# Designing a minibinder for a CheW-like domain

The target is a CheW-like domain-containing protein from Dissulfurispira thermophila.

Target sequence: MFDNELQYLSILVFTVSGVKMGIDTEQIIEMLDMQTAQESSANIKKLDEIIPFGERAVSFIRPKAIRLKASEMPLIIIEDPEDILDVNIADIKPMPFIIKMLGSRAVWGAVLTDIGIILLVDFYRLKKTA

Starting binder sequence: DDDDDELAEALEAAEEELAEKAKKKNKKDPEVIIKGLKKIIKKVKKRLKKKGKKKSKKKLDEIRTQALIMILIIKMMFF

Backbone model:
Amino acid sequence: MFDNELQYLSILVFTVSGVKMGIDTEQIIEMLDMQTAQESSANIKKLDEIIPFGERAVSFIRPKAIRLKASEMPLIIIEDPEDILDVNIADIKPMPFIIKMLGSRAVWGAVLTDIGIILLVDFYRLKKTA
Amino acid sequence: DDDDDELAEALEAAEEELAEKAKKKNKKDPEVIIKGLKKIIKKVKKRLKKKGKKKSKKKLDEIRTQALIMILIIKMMFF
């Protein structure tokens, strides 16, 4: 028996409009309250400006802004995170191929957890939009 | 022949319906697609109670997982 290489992804978990989402914590430099975010950047986008939630309006109850490591990214407004979870990469399910075609490019996978299904978001995938 | 193949085919049909709706080639009510996916989940649960084979349980668990993911995506995109 060879040793099992356990590879985990540490994700920041938040819920928007009843949908749990997770972001790889390695992509995040910092999280800011809204006042600080507005003072530090003119380039701020809400999550629903980046990831489509159909045609419905999305509201944030306790918004927070995240700064990503990649250059030229806006601060992204999310809902106040509820947890940081370590998920086994082997447990991550790919998105159905058809959903990749819909332009929800930032959502790349899903994981079943004790708190429900979490959709995994990678904001760097938005740079490949043509 | 494995009865689980019928469930896998039903899941693939639901994926095709979702793709057609997303391309706006299908005006089908997303609730109808969800209802079909829930029916698949119910059939998986029934078959899991009957099957003792470890390999068959894994295939059924994957079908259930994909159906649940599709329901969540439909709710995110259309509701």

Every structure and binding outcome here is a model's prediction, and none has been measured in an experiment.

## The first and third helices

What does p.Ala19Val + p.Arg64Tyr do to the starting design? It is predicted to bind more weakly, so the parent stays. Originally, binder Ala19 in the first helix rests against target Ile98, while Arg64 in the third grazes target Leu112. The variant cannot be placed reliably, so its contacts are unknown. Branched valine suits a helix less well than alanine, but either change could be responsible.

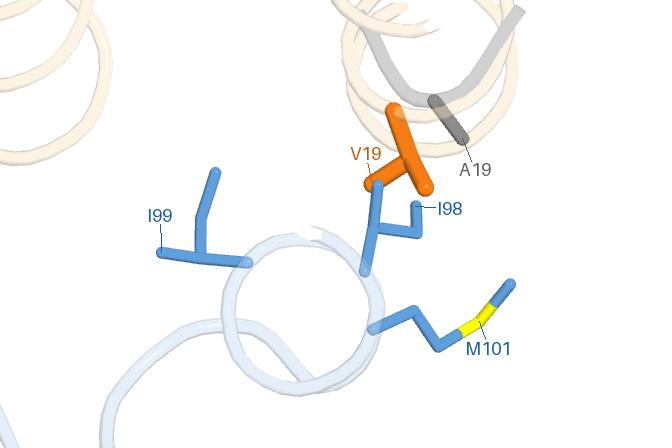
p.Ala19Val, laid onto the parent's pose near target Ile98, Ile99 and Met101, with the old side chain gray, the new one orange and the target's residues blue. The close-ups each come from a single predicted structure, whose polar contacts are dashed; some don't hold up in repeat predictions, and the text doesn't count them.

How does p.Thr65Ser fare? It brings a large predicted gain and becomes the parent. In the third helix, Thr65 touches target Lys93, and serine reaches both Lys93 and Leu112. Binder Gln66 gains a hydrogen bond to the target's Pro94 backbone, and binder Ile69 and Met70 pick up target Leu112 and Pro96, respectively, although binder Leu72 loses target Val19. Removing a methyl group may let the helix settle more comfortably.

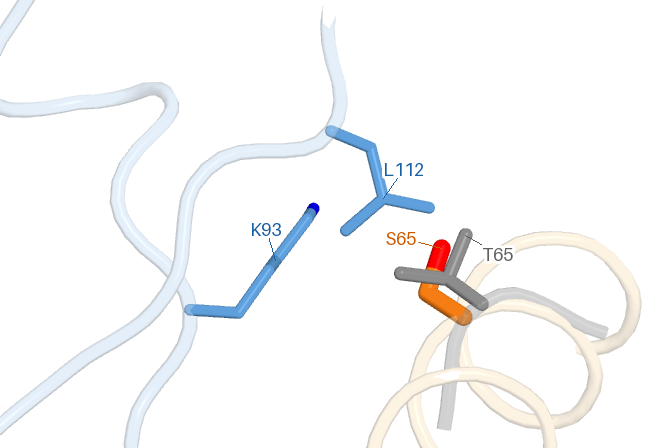
p.Thr65Ser beside target Lys93 and Leu112.

What about p.Gln66Leu, next door? The calculation disfavors it, and it is dropped. Leucine cannot make glutamine's hydrogen bond to the target's Pro94 backbone and finds no lasting partner of its own. Binder Met70 also leaves target Pro96, while binder Ile69 gains target Ile117. This exposed backbone seems to suit a polar neighbor.

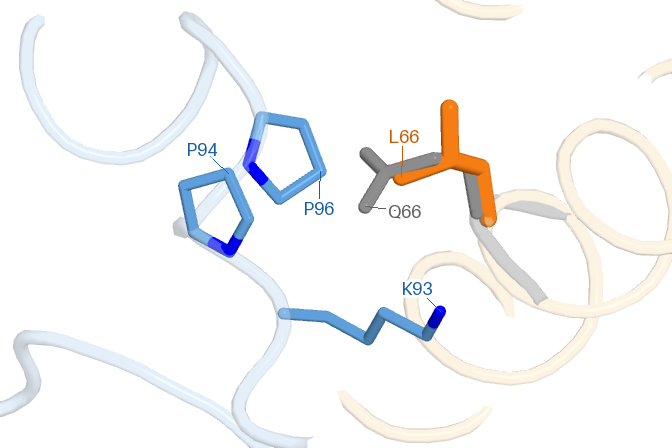
p.Gln66Leu near target Lys93, Pro94 and Pro96.

Does p.Leu18Met + p.Glu62Leu make a difference? The pair is predicted to be neutral, so the parent stays. Binder position 18 shifts from target Ile99 to Ile98, and position 62 trades a salt bridge with target Lys93 for nonpolar contact with Pro94. Binder Glu15 gains target Phe97 as binder Ala19 loses target Ile98. These exchanges may simply balance.

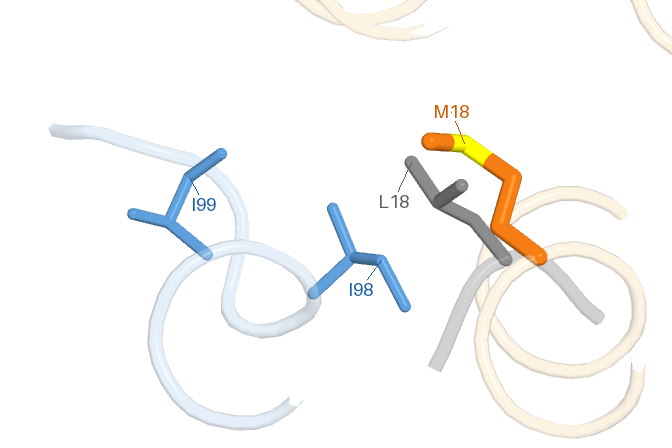
p.Leu18Met beside target Ile98 and Ile99.

## The hydrophobic face and the binder's tail

What happens with p.Met70Leu + p.Met76Phe? This design is much less likely to bind, by the model, and is set aside. In the parent's third helix, Met70 lies against target Pro96, and Met76 nestles among target Val19, Met21 and Phe53. The variant has no trustworthy placement. Flexible methionines may fit where branched or rigid side chains cannot, though the two changes cannot be separated.

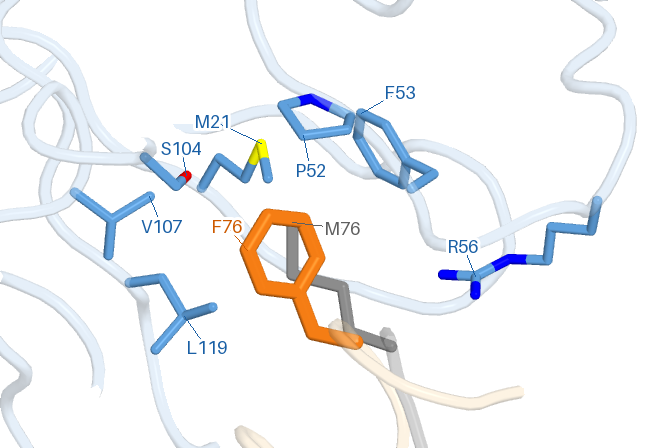
p.Met76Phe among target residues including Met21, Phe53 and Leu119.

And p.Leu72Val + p.Met77Asn? The calculation favors the pair, which becomes the parent. Binder Val72 keeps leucine's contacts with target Ile117 and Leu119, Asn77 keeps methionine's with target Leu102, and binder Leu68 now touches target Ile117. Shorter side chains might allow a closer approach, but the contacts barely differ and neither change can take the credit alone.

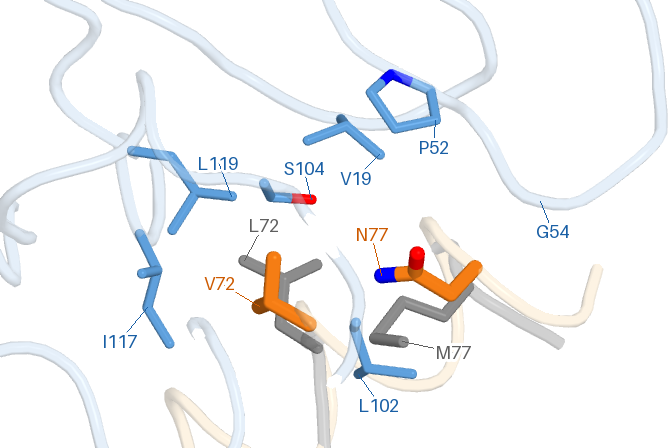
p.Leu72Val + p.Met77Asn near target Gly54, Leu102, Ile117 and Leu119.

How does p.Lys53Asp + p.Phe79Leu compare? It is predicted to bind more tightly and takes over as parent. Binder position 53, in a loop, has no regular contact with the target before or after. At the tail, Phe79's backbone hydrogen bond to target Arg56 gives way to a glancing touch from leucine. Meanwhile, binder Asp61 forms a salt bridge with target Lys93. That charge pairing may help, though which change brings it about is unclear.

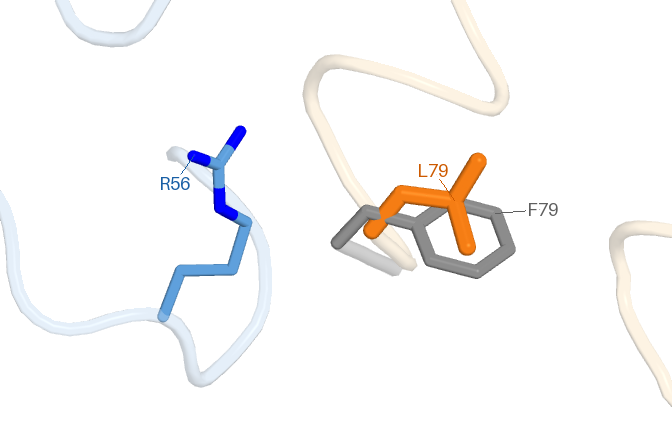
p.Phe79Leu beside target Arg56.

## Around the target's Pro96 and Ile98

What follows from p.Glu15Asn + p.Ile73His? The result is a large predicted loss, and the parent stays. Binder Glu15 hydrogen-bonds to the backbone of target Phe97 and Ile98, whereas the shorter asparagine merely touches Ile98. Binder Ile73 spans target Met95, Pro96, Ile98 and Ile99, but histidine retains only Ile99. The first helix also loses contacts with target Ile98 and Met101. New contacts from binder Leu68, Met70 and Asn77 apparently cannot compensate.

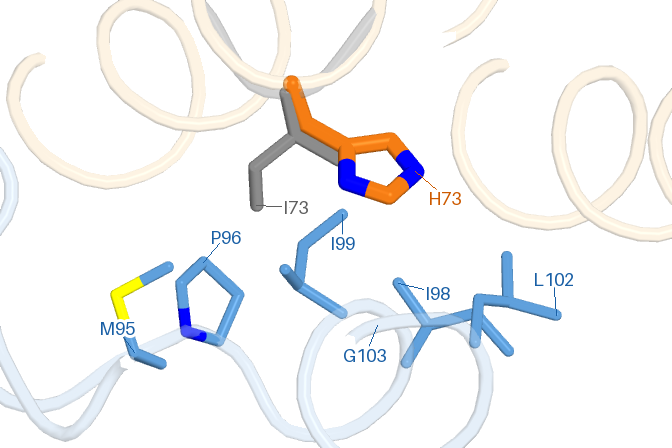
p.Ile73His near target Met95, Pro96, Ile98 and Ile99.

What if the pair is p.Ile73His + p.Lys75Arg? It is predicted to be deleterious, though less so, and is not kept. Binder Arg75 preserves lysine's backbone hydrogen bond to target Arg56, while His73 again holds only target Ile99. Binder Glu15 loses its hydrogen bonds even though it is unchanged. Histidine appears in both designs, suggesting that a polar ring fits this oily patch poorly and may unsettle the first helix.

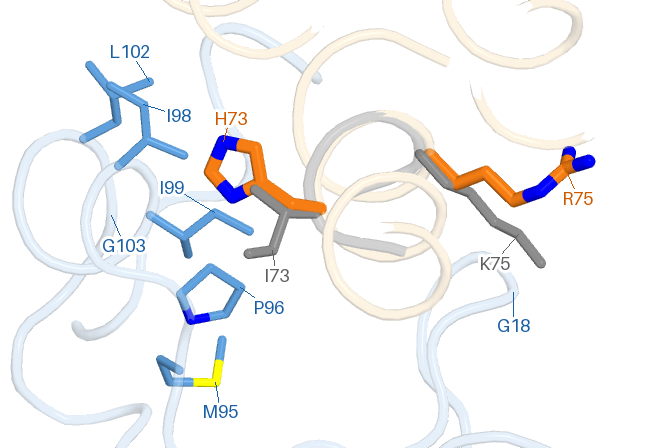
p.Ile73His + p.Lys75Arg with target Gly18, Met95, Pro96, Ile98 and Ile99.

Where does p.Glu15Ser + p.Val72Ile lead? It is predicted to bind far more weakly, leaving the parent in place. Binder Ser15 only brushes target Ile98, without glutamate's backbone hydrogen bonds. Binder Ile72 meets the same target residues as valine, Ile117 and Leu119. Serine is probably too short to anchor the first helix, although isoleucine's extra bulk could also contribute.

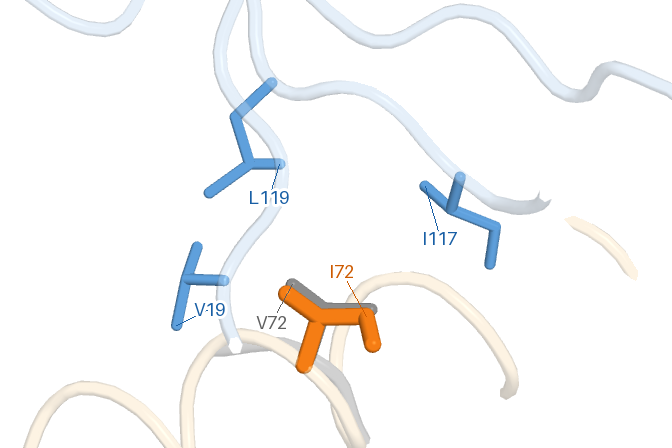
p.Val72Ile beside target Val19, Ile117 and Leu119.

## The periphery and the patch by target Phe53

What is the effect of p.Glu12Asp + p.Ala67Phe? The calculation strongly disfavors it, and it is discarded. Neither binder Glu12, in the first helix, nor Ala67, in the third, consistently touches the target, and the variant's position is too uncertain to interpret. Contacts therefore offer no explanation. Aspartate's lower helix propensity or phenylalanine's bulk might disturb the binder's own fold.

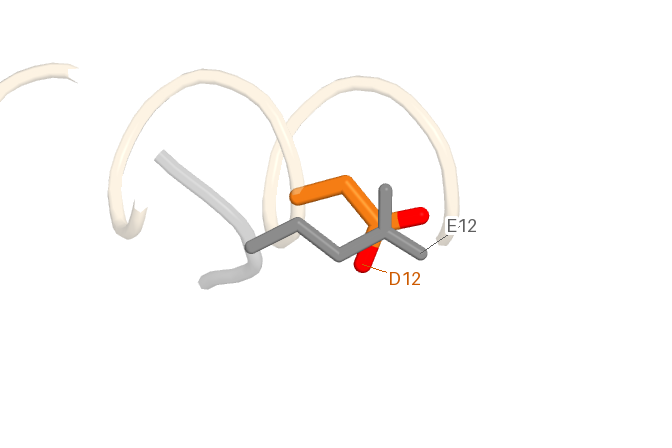
p.Glu12Asp laid onto the parent's pose, with no target residue close enough to draw.

How about p.Met76Glu + p.Leu79Ile? This design is far less likely to bind, by the model, so the parent remains. Binder Glu76 still reaches target Val19 and Phe53 but loses Met21, and binder Asn77 loses a hydrogen bond to the target's Gly54 backbone. Ile79 skims target Arg56 just as leucine does. The likelier cause is the cost of putting a charge into a hydrophobic patch.

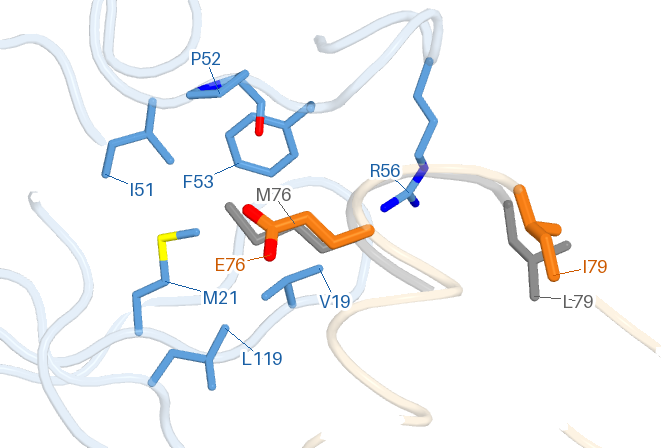
p.Met76Glu + p.Leu79Ile near target Val19, Met21, Phe53 and Arg56.

What does p.Ile40Leu + p.Glu62His change? Predicted binding is about the same, and the parent is retained. Binder position 40, in the second helix, stays clear of the target, as does position 62 in both this parent and the variant. Binder Leu79 gains a backbone hydrogen bond to target Arg56, and binder Ile73 loses target Ile98. Those shifts also occur with p.Glu15Ser + p.Val72Ile, so they seem unlikely to explain that design's predicted loss.

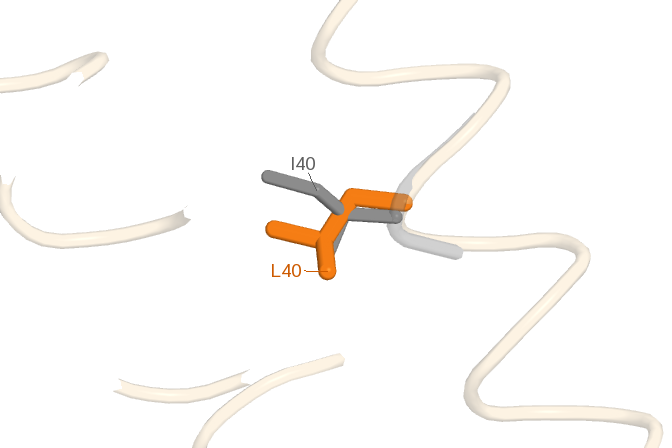
p.Ile40Leu, with no target residue near enough to show.

## The third helix against the target's strands

What does p.Val72Ala do by itself? It causes a large predicted loss and is not carried forward. Binder Ala72 still touches target Ile117 and Leu119, but binder Asp61 loses its salt bridge with target Lys93, and binder Met70 loses target Pro96. Alanine probably underfills the space, letting the helix shift at the expense of contacts farther along.

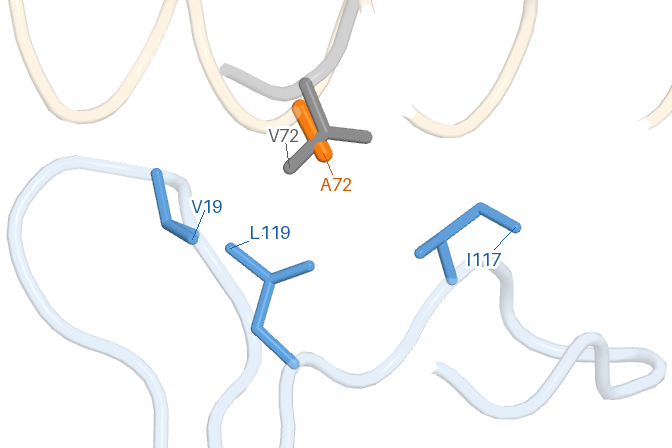
p.Val72Ala beside target Val19, Ile117 and Leu119.

How does the model treat p.Ser65Glu + p.Val72Leu? It predicts much weaker binding, so the parent stays. Binder Glu65 adds a salt bridge to serine's contact with target Lys93 and also reaches target Leu112, while Leu72 keeps valine's partners. However, binder Asp61 and Ile69 both lose target Lys93, and binder Leu68 loses target Ile117. The new bridge seems only to replace an existing one, and the two larger side chains may crowd the interface.

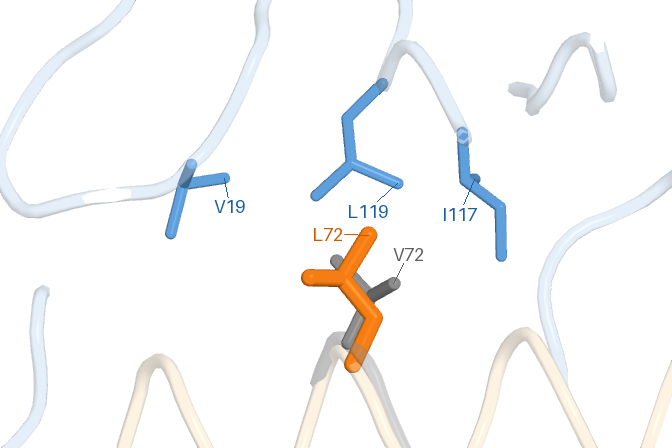
p.Val72Leu beside target Val19, Ile117 and Leu119.

What comes of p.Lys23Leu + p.Ile69Leu? The pair is predicted to be strongly deleterious and is dropped. In the parent, Lys23 of the first helix leans on target Met101, and Ile69 sits among target Lys93, Met95, Pro96 and Ala110. The model finds no dependable arrangement for the variant. Isoleucine's shape may matter at such an enclosed site, but the loss of lysine could be equally responsible.

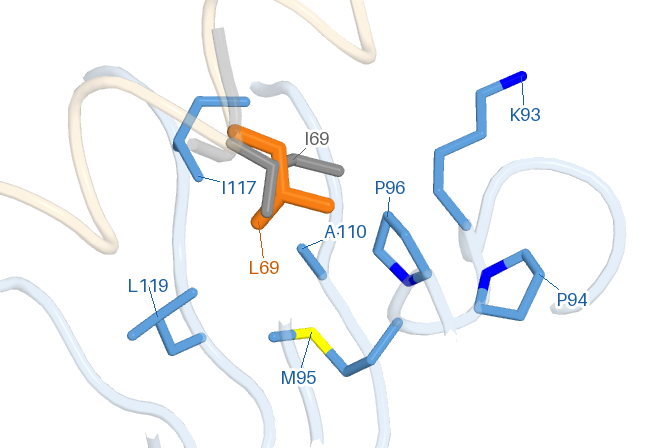
p.Ile69Leu among target residues including Lys93, Met95, Pro96 and Ala110.

## What this target wants

The best design carries p.Lys53Asp + p.Thr65Ser + p.Leu72Val + p.Met77Asn + p.Phe79Leu. It is predicted to bind far more tightly than the starting design, with a confidently modelled interface.

Final binder sequence: DDDDDELAEALEAAEEELAEKAKKKNKKDPEVIIKGLKKIIKKVKKRLKKKGDKKSKKKLDEIRSQALIMIVIIKMNFL

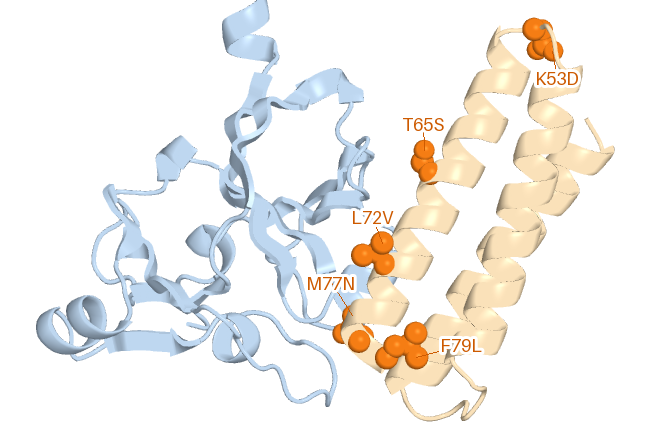
The final complex, with the target pale blue, the binder pale orange and the side chains that differ from the start as orange spheres.

The predictions favor a closely fitted hydrophobic face on the binder's third helix. Ile69 and Ile73 cover the target's loop around Met95 and Pro96, Val72 meets target Ile117 and Leu119, and Met76 lies among target Val19, Met21 and Phe53. Size seems to matter. Serine is favored over threonine at binder position 65, and valine over alanine at 72, where the evidence against larger residues comes only from paired changes.

Around this face, the favored design uses polar side chains that reach target backbone: binder Glu15 to target Phe97 and Ile98, and binder Gln66 to target Pro94. Binder Asp61 pairs its charge with target Lys93, and the first helix adds nonpolar contact with target Ile98, Met101 and Leu102. Binder positions 18, 40 and 62 appear to tolerate the substitutions tried.

The calculations argue against leucine at binder position 66 and alanine at 72. Less directly, they also argue against shortening binder Glu15, putting histidine at 73, or placing a charge or rigid ring at 76. A new contact is not enough to improve predicted binding, so each change is best judged by what happens across the whole interface.